# Nanobody substitutions against a Solidesulfovibrio response regulator

The target is a Solidesulfovibrio response regulator (a protein containing CheY-like receiver, AAA-type ATPase and DNA-binding domains), possibly represented here by a single domain.

Target sequence: MEHCVNRPKATLCIAERNANIRELLRREFAREGYGVVTAGSGAEVLMRLASPVGVDLLVLDDEIADPDGGSLVPLLTRLYPELAVVLHVYAGADAAGQGLRQVEKGGDFERLKAVVGEVLGAQAQAK

Starting nanobody, numbered sequentially and not by an antibody scheme: DVQLQASGGGSVQAGGSLRLSCVASQNIFEIEFAGWYRQVPGSQRERVALIVGGYTLYAGSVEGRFTISRDNAKNSIYLQMNNLKPEDSAVYYCRAQFDGTYWGQGTQVTVSS

Predicted complex (target, then binder):
Amino acid sequence: MEHCVNRPKATLCIAERNANIRELLRREFAREGYGVVTAGSGAEVLMRLASPVGVDLLVLDDEIADPDGGSLVPLLTRLYPELAVVLHVYAGADAAGQGLRQVEKGGDFERLKAVVGEVLGAQAQAK
Amino acid sequence: DVQLQASGGGSVQAGGSLRLSCVASQNIFEIEFAGWYRQVPGSQRERVALIVGGYTLYAGSVEGRFTISRDNAKNSIYLQMNNLKPEDSAVYYCRAQFDGTYWGQGTQVTVSS
């Protein structure tokens, strides 16, 4: 009885270095019915992923780096091999491991939202 | 700016233990993360351990033997090093990430076989 009336359809971590873009993305995905946590750095991503609430999918901007620099993807693959990750990249950036969906940055977020939905949909069918 | 004072290094026989301490000159409650790194002359400084909030991460070569922790009340970051090996010999540096990156002056660890 004390549970919320509305539950988010999934919990996302939105990792984006630019605070204004991060807030825009948060609002876009929240409007779609997702629970959203944000991160402005690779260290903050690690903190969010360790939370007991859990994160179903990470949207990872290519400017979000390992605390020591370089791509965060190798560390994520080692620590969270089952985590769904969608890379939000500028054209030509390719630090992704095999099997990660990439979305090029564009003028709006409709492509990104579509891919997130596709990845979560595929994940739910796989169980 | 933030000053970090590392201590606790020394000489120890293989299989022994040491505890490194890093005391910050300011409150560490708001740090983004902290860590311990080590460097052997002629090599790049390598990450040994990180602590991010309550999450800890270790280099594979030290996992299971080293433990990083922090005590906000003492403005301190610790590295407990157990079952030390000669290859652990290095200068150990603490790091704290605030609005910038800050490093301690280093403390020498020497492990004899």

All structures and binding effects are predictions drawn from computer-modelled interfaces, not measurements.

## Round 1

The starting nanobody is the first template, and it takes two substitutions: glutamate 32 to tyrosine in CDR1 and tyrosine 55 to arginine in CDR2. Glu32 hydrogen-bonds to target Ser41 and touches Ala43, while Tyr55 rests against target Leu46 and Ala50.

The predicted affinity conferred by the pair far exceeds that of the template, and this variant becomes the new template. The binder shifts, bringing Tyr32 against target Met47, Ala50 and Pro52. Arg55 lies along target Leu79 and Tyr80 and hydrogen-bonds to the Leu79 backbone. Binder Phe33 and Val52 gain target Leu46, Val52 leaves Ala43, and binder Leu50 reaches target Leu75. The new nonpolar packing and hydrogen bond may both help, but neither substitution can be credited alone.

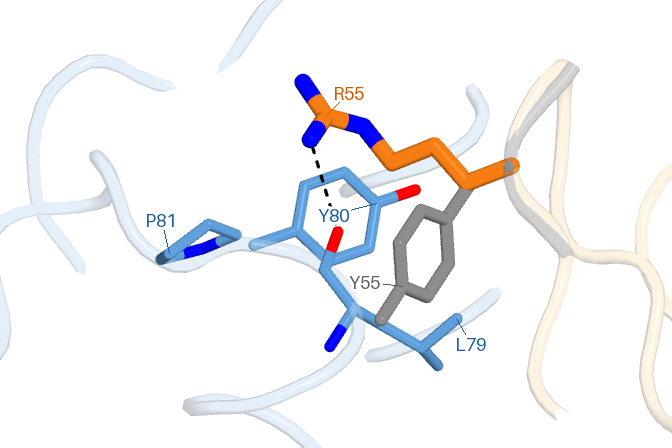
Tyrosine 55 to arginine beside target Leu79, Tyr80 and Pro81, with the old binder laid onto the new pose (old side chain gray, new one orange, target residues blue). Only one of the repeated predictions is pictured each time, with dashes for its possible hydrogen bonds; only those that persist from model to model count as bonds in the text.

## Round 2

Binder arginine 55 changes to leucine. The arginine touches target Leu79 and Tyr80 and bonds to the Leu79 backbone.

The variant's affinity for the target is estimated to be far lower than that of the template, so arginine stays. Leucine touches both residues, but its side chain cannot donate a hydrogen bond, which probably accounts for much of the loss. Binder Val52 also loses its packing against target Leu79 and Tyr80, as does binder Arg47 against Asp68.

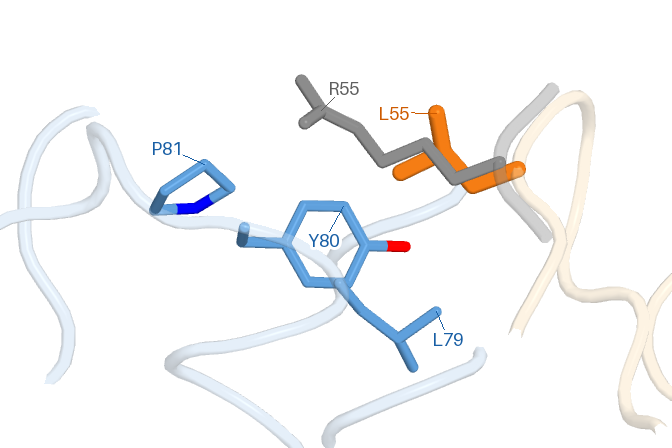
Arginine 55 to leucine, with target Leu79, Tyr80 and Pro81.

## Round 3

Arginine 55 to isoleucine is paired with threonine 56 to tyrosine. Arg55 bonds to the backbone of target Leu79, a residue that Thr56 only grazes.

Think of the pair as a large downgrade to predicted binding; it is dropped. The variant cannot be placed reliably on the target. Losing the hydrogen-bond donor at 55 is a plausible cause, although the bulky tyrosine may contribute.

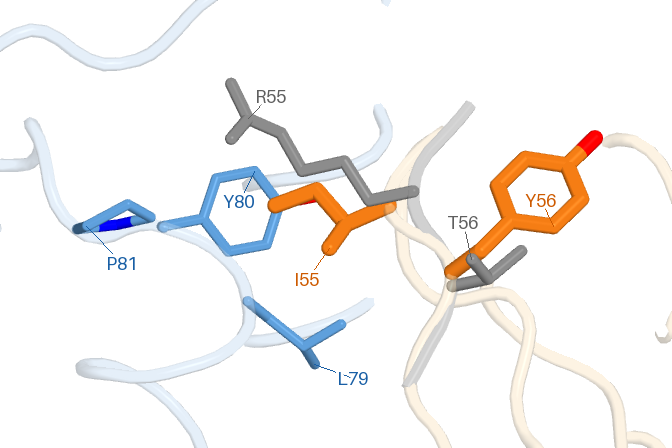
Arginine 55 to isoleucine and threonine 56 to tyrosine, laid onto the template's pose beside target Leu79, Tyr80 and Pro81.

## Round 4

The substitutions are glycine 53 to asparagine in CDR2 and arginine 95 to isoleucine in CDR3. Gly53 brushes target Ala50, and Arg95 forms a salt bridge with target Asp68.

The computed affinity of this combination trails far behind that of the template, which is kept. No dependable binding arrangement emerges. Isoleucine cannot pair with a carboxylate, and asparagine may fit poorly where glycine sat, but the two effects are not separated.

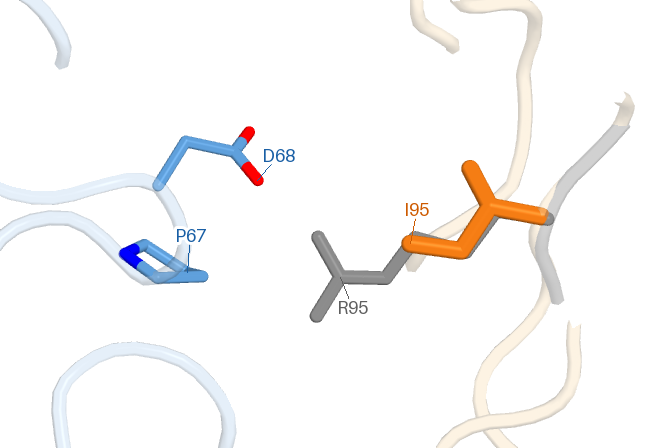
Arginine 95 to isoleucine, laid onto the template's pose near target Pro67 and Asp68.

## Round 5

Binder arginine 95, a salt-bridge partner of Asp68 in a target loop, changes to lysine.

The lysine variant's affinity is estimated to be close to that of the template, which keeps arginine. Lys95 forms the same salt bridge, suggesting that positive charge matters more here than the shape of the group carrying it.

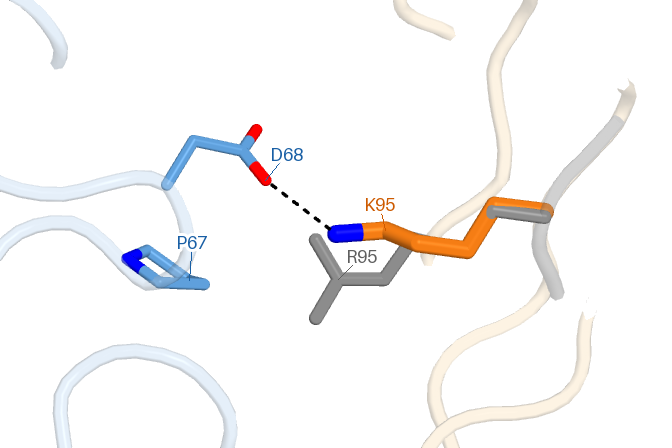
Arginine 95 to lysine, with target Pro67 and Asp68.

## Round 6

CDR2 takes valine 52 to isoleucine and threonine 56 to phenylalanine. Val52 sits among target Leu46, Leu79 and Tyr80, while Thr56 just reaches Leu79.

This pair is a downgrade to predicted binding and is not kept. Ile52 holds target Leu46 and Leu79 but loses Tyr80, Phe56 remains peripheral, and binder Leu50 loses target Leu75. The extra carbon at 52 may disturb a close fit, though a role for Phe56 cannot be excluded.

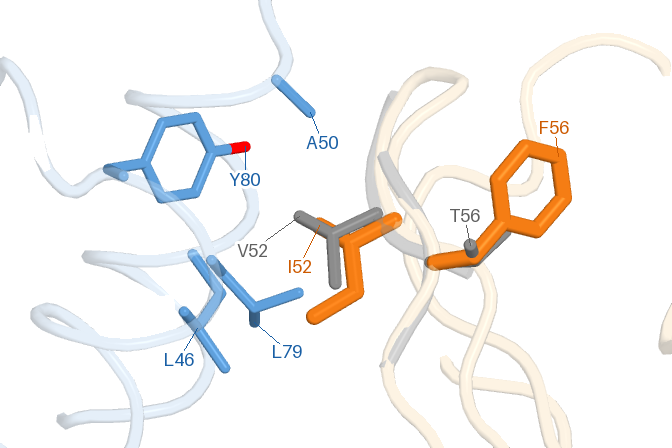
Valine 52 to isoleucine and threonine 56 to phenylalanine, with target Leu46, Ala50, Leu79 and Tyr80.

## Round 7

In CDR3, phenylalanine 98 changes to tyrosine. The original ring makes only glancing contact with target Met47.

The predicted affinity conferred by tyrosine roughly equals that of the template, which is unchanged. Tyr98 is just as marginal to Met47, so the added hydroxyl apparently finds nothing useful to do.

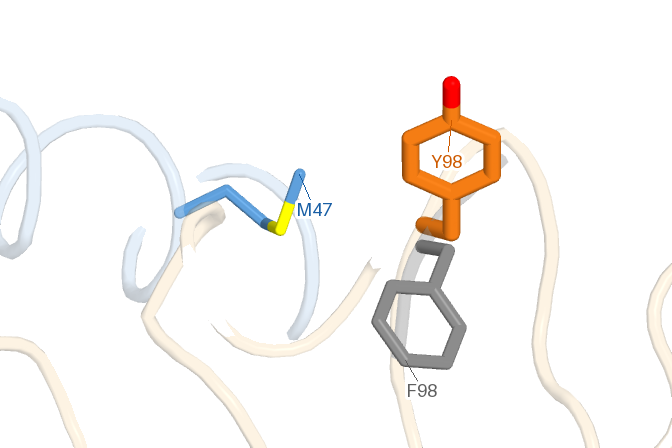
Phenylalanine 98 to tyrosine beside target Met47.

## Round 8

Glycine 53 to histidine comes with arginine 55 to methionine. Gly53 skims target Ala50, while Arg55 contacts target Tyr80 and bonds to the Leu79 backbone.

This variant's affinity is estimated to be far lower than that of the template, and it is set aside. Its placement on the target is uncertain. Methionine lacks a side-chain donor, and histidine may crowd the space around position 53; either could be responsible.

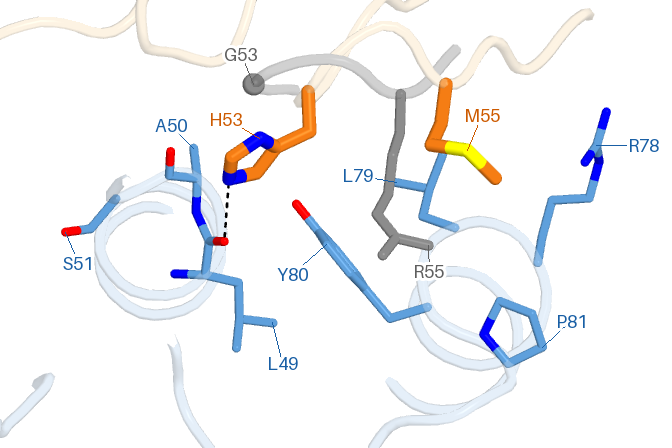
Arginine 55 to methionine and glycine 53 to histidine, with target Leu49 to Ser51 and Arg78 to Pro81.

## Round 9

In CDR1, phenylalanine 33 changes to tryptophan. Phe33 lies against the target's helical Ala43 and Leu46 and its loop residue Pro67.

Think of this substitution as an upgrade to predicted binding; the variant becomes the template. Trp33 keeps those contacts, adds target Met47 and hydrogen-bonds to the Ala43 backbone. The indole likely suits this site because it combines a broader nonpolar face with an NH donor that phenylalanine lacks.

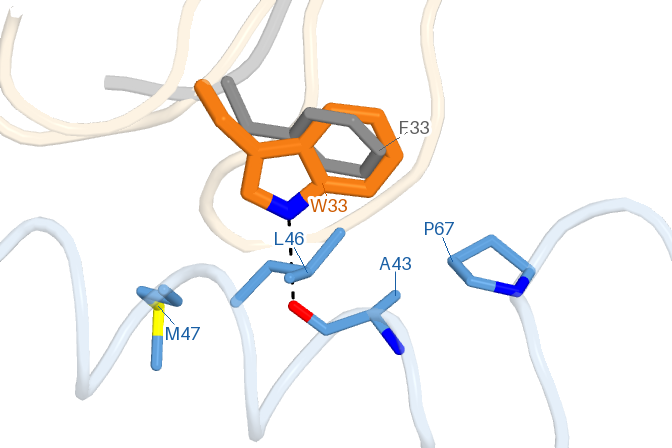
Phenylalanine 33 to tryptophan, with target Ala43, Leu46, Met47 and Pro67.

## Round 10

CDR2 takes leucine 57 to phenylalanine and tyrosine 58 to threonine. Leu57 rests on target Leu75, Arg78 and Leu79, and the backbone of Tyr58 hydrogen-bonds to Arg78.

The modelled affinity conferred by the pair about equals that of the template, and neither is adopted. Phe57 covers the same helical patch, which seems to accept different hydrophobic shapes. Thr58 keeps the hydrogen bond, presumably because a backbone interaction needs no particular side chain.

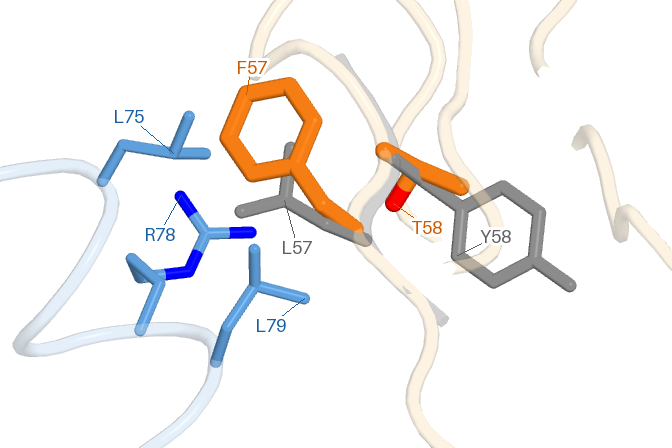
Leucine 57 to phenylalanine and tyrosine 58 to threonine, with target Leu75, Arg78 and Leu79.

## Round 11

Binder valine 52 changes to leucine. In the current template, Val52 nestles among target Leu46, Ala50, Leu79 and Tyr80, and its backbone hydrogen-bonds to Tyr80.

The leucine variant's affinity is estimated to be lower than that of the template, so valine stays. Leu52 touches the same residues, but the hydrogen bond disappears. The longer side chain may hold the binder backbone too far from Tyr80.

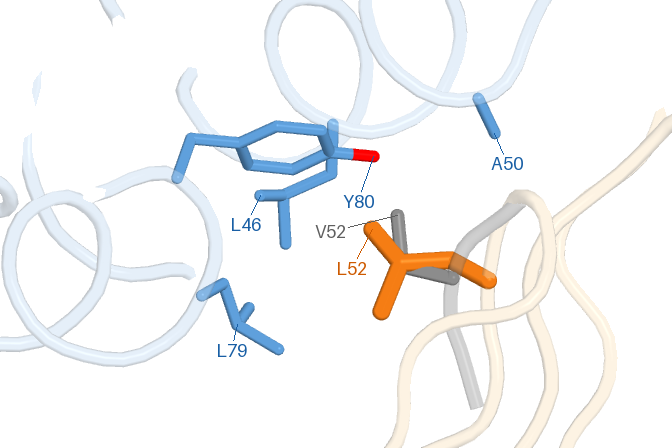
Valine 52 to leucine, with target Leu46, Ala50, Leu79 and Tyr80.

## Round 12

In CDR2, leucine 50 changes to isoleucine. Leu50 leans on target Leu75.

This is a large downgrade to predicted binding, and the template stands. Ile50 has no consistent contact with the target, binder Leu57 loses target Leu75, and binder Trp33 loses target Met47. Although the two side chains are isomers, branching nearer the backbone probably keeps isoleucine from reaching Leu75 and unsettles the surrounding packing.

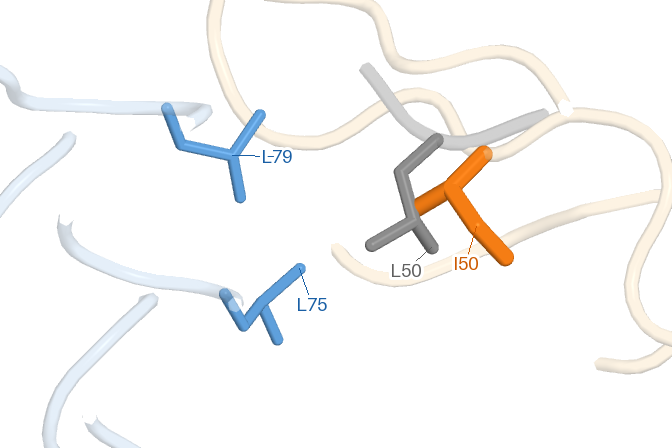
Leucine 50 to isoleucine, with target Leu75 and Leu79.

## Round 13

Binder arginine 55 changes to asparagine. Besides touching target Leu79 and Tyr80 and bonding to the Leu79 backbone, Arg55 forms a salt bridge with target Glu82 in this template.

The predicted affinity conferred by asparagine roughly equals that of the template, which keeps arginine. Asn55 gives up Tyr80 and Glu82 but retains the Leu79 contact and hydrogen bond, while binder Tyr32 gains target Ala50 and Ser51. Set beside the leucine of round 2, this suggests that the backbone bond matters more than charge or length.

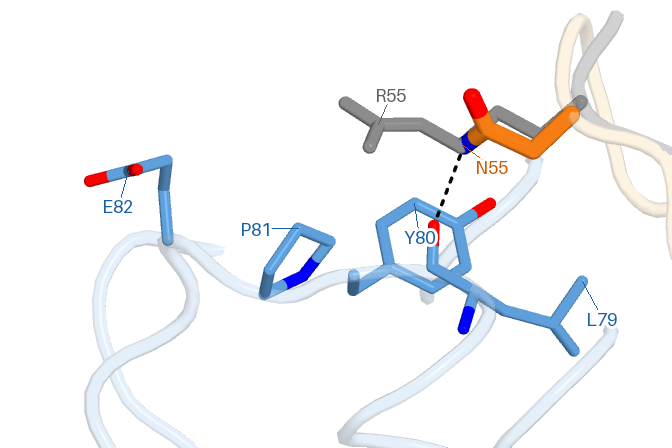
Arginine 55 to asparagine, with target Leu79, Tyr80, Pro81 and Glu82.

## Round 14

Tyrosine 32 to leucine is combined with leucine 57 to isoleucine. Tyr32 touches target Met47, and Leu57 spans target Leu75, Arg78 and Leu79.

The variant's affinity is estimated to be close to that of the template, and it is not carried forward. Both new residues keep their predecessors' partners, so these positions appear less sensitive to shape than binder position 50.

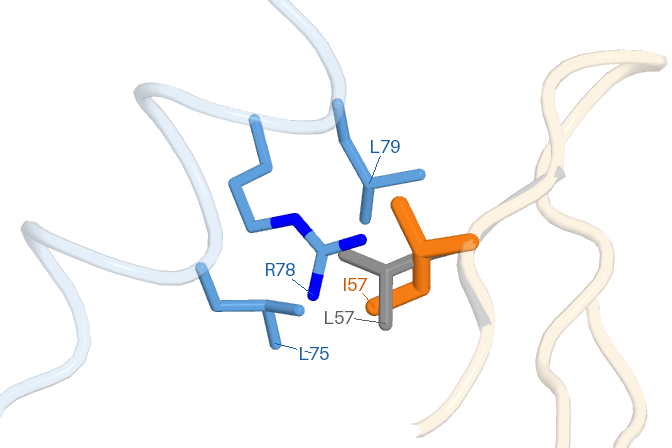
Leucine 57 to isoleucine, with target Leu75, Arg78 and Leu79.

## Round 15

Binder threonine 56, which only brushes target Leu79, changes to serine.

Think of this substitution as neutral for predicted binding; threonine stays. Ser56 is equally peripheral, while binder Tyr32 gains target Ala50 and binder Trp33 loses target Met47. The threonine methyl group seems to contribute little.

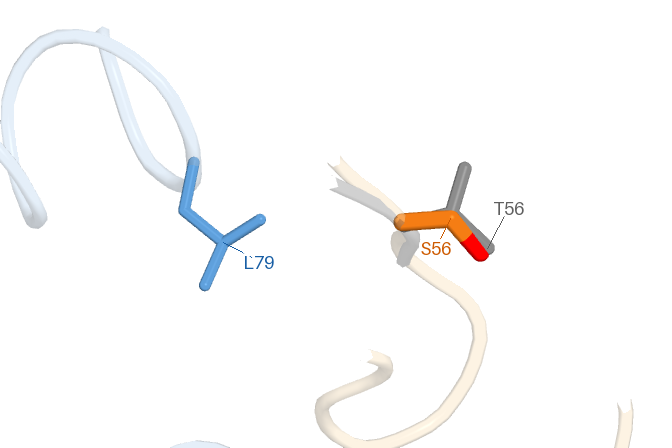
Threonine 56 to serine beside target Leu79.

## Round 16

The substitutions are tryptophan 33 to methionine and arginine 55 to tyrosine. Trp33 covers target Ala43, Leu46, Met47 and Pro67, and Arg55 engages target Leu79, Tyr80 and Glu82. Each hydrogen-bonds to the target backbone.

The computed affinity conferred by the pair trails that of the template by a wide margin, and both are dropped. Met33 touches only Pro67 and Tyr55 only Tyr80, while binder Val52 loses its packing against target Leu79 and Tyr80. Thinner packing and the loss of both hydrogen bonds likely explain the fall, though each substitution's share is unknown.

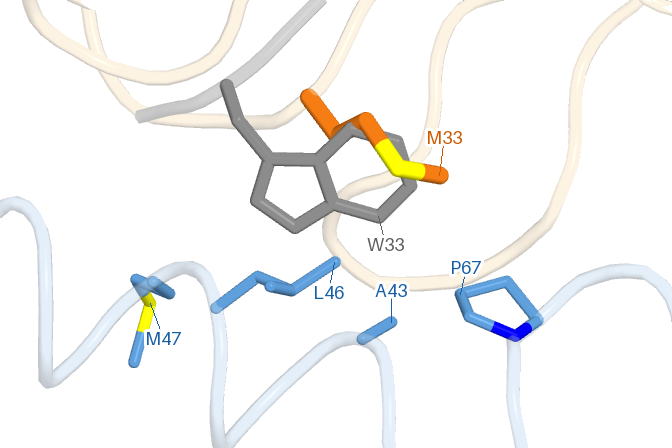
Tryptophan 33 to methionine, with target Ala43, Leu46, Met47 and Pro67.

## Round 17

Binder valine 52 changes to alanine. Valine occupies the space between target Leu46, Ala50, Leu79 and Tyr80.

The alanine variant's affinity is estimated to be lower than that of the template, which is retained. Ala52 loses Leu46 and only grazes the others, although binder Leu50 gains target Leu79. Alanine probably underfills a site where leucine seems too large.

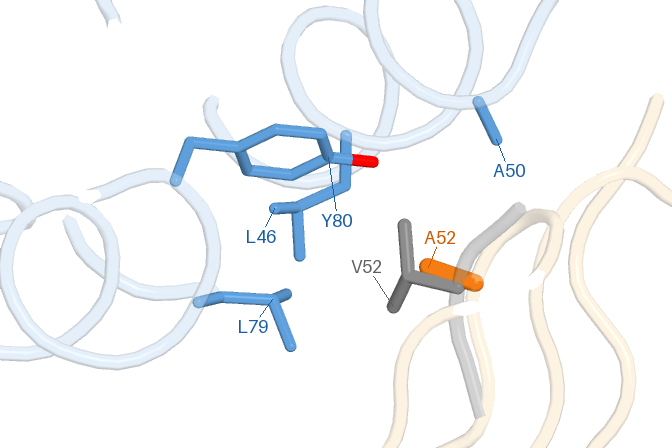
Valine 52 to alanine, with target Leu46, Ala50, Leu79 and Tyr80.

## Round 18

Binder tyrosine 32, which rests against target Met47, changes to phenylalanine.

This is a neutral substitution for predicted binding, and the template is unchanged. Phe32 keeps the Met47 contact, suggesting that the tyrosine hydroxyl is dispensable.

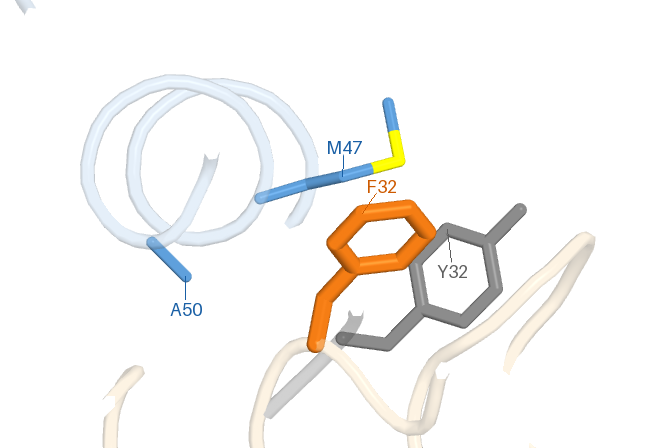
Tyrosine 32 to phenylalanine, with target Met47 and Ala50.

## Round 19

Binder tyrosine 32 changes to glutamine, replacing the ring that touches target Met47 with a flexible polar side chain.

The predicted affinity conferred by glutamine about equals that of the template, so tyrosine stays. Gln32 also lies against Met47, which implies that this contact needs no aromatic ring.

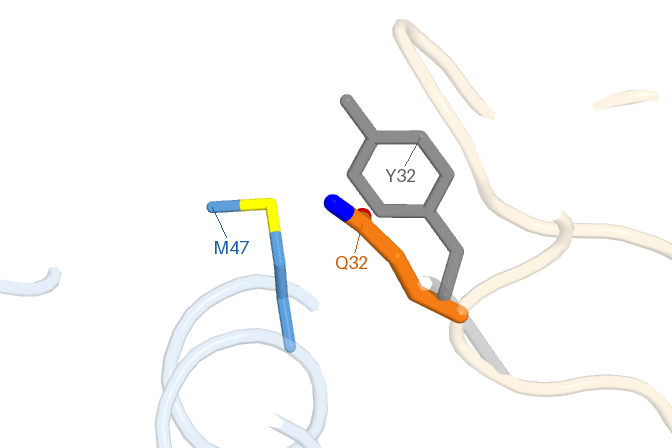
Tyrosine 32 to glutamine beside target Met47.

## Final design

The best design is the template from round 9, carrying glutamate 32 to tyrosine, phenylalanine 33 to tryptophan and tyrosine 55 to arginine. It is predicted to bind far better than the starting nanobody, and its interface is modelled with confidence.

Final sequence: DVQLQASGGGSVQAGGSLRLSCVASQNIFEIYWAGWYRQVPGSQRERVALIVGGRTLYAGSVEGRFTISRDNAKNSIYLQMNNLKPEDSAVYYCRAQFDGTYWGQGTQVTVSS

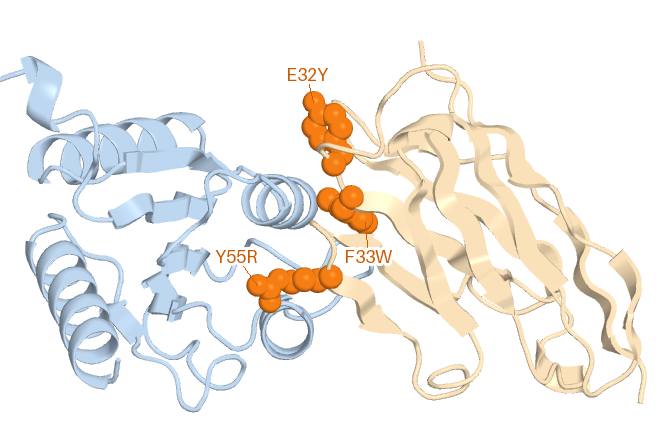
The whole final complex, with the target pale blue, the binder pale orange and the side chains that differ from the start as orange spheres.

## What this target wants from a binder

The predictions favor closely fitted nonpolar side chains against the target's helices, supported by hydrogen bonds to its backbone. On the binder, that means tryptophan at 33 against target Ala43, Leu46 and Met47, leucine at 50 against Leu75, and valine at 52 between Leu46, Ala50, Leu79 and Tyr80. Binder position 55 does best with a donor that reaches the target's Leu79 backbone, either arginine or asparagine.

The target's acidic loop appears to favor positive partners. Arginine or lysine at binder position 95 pairs with target Asp68. In the framework, which is never varied, binder Arg47 pairs with target Asp66 and Asp68, binder Tyr37 bonds to Asp68, and binder Glu63 pairs with target Arg78.

Binder positions 32, 56, 57, 58 and 98 each tolerate some change, although only hydrophobic residues are tried at 57. The predictions argue against isoleucine at 50, larger or smaller side chains at 52, and purely nonpolar ones at 55. Replacing binder Gly53 also warrants caution, though it is never tested alone.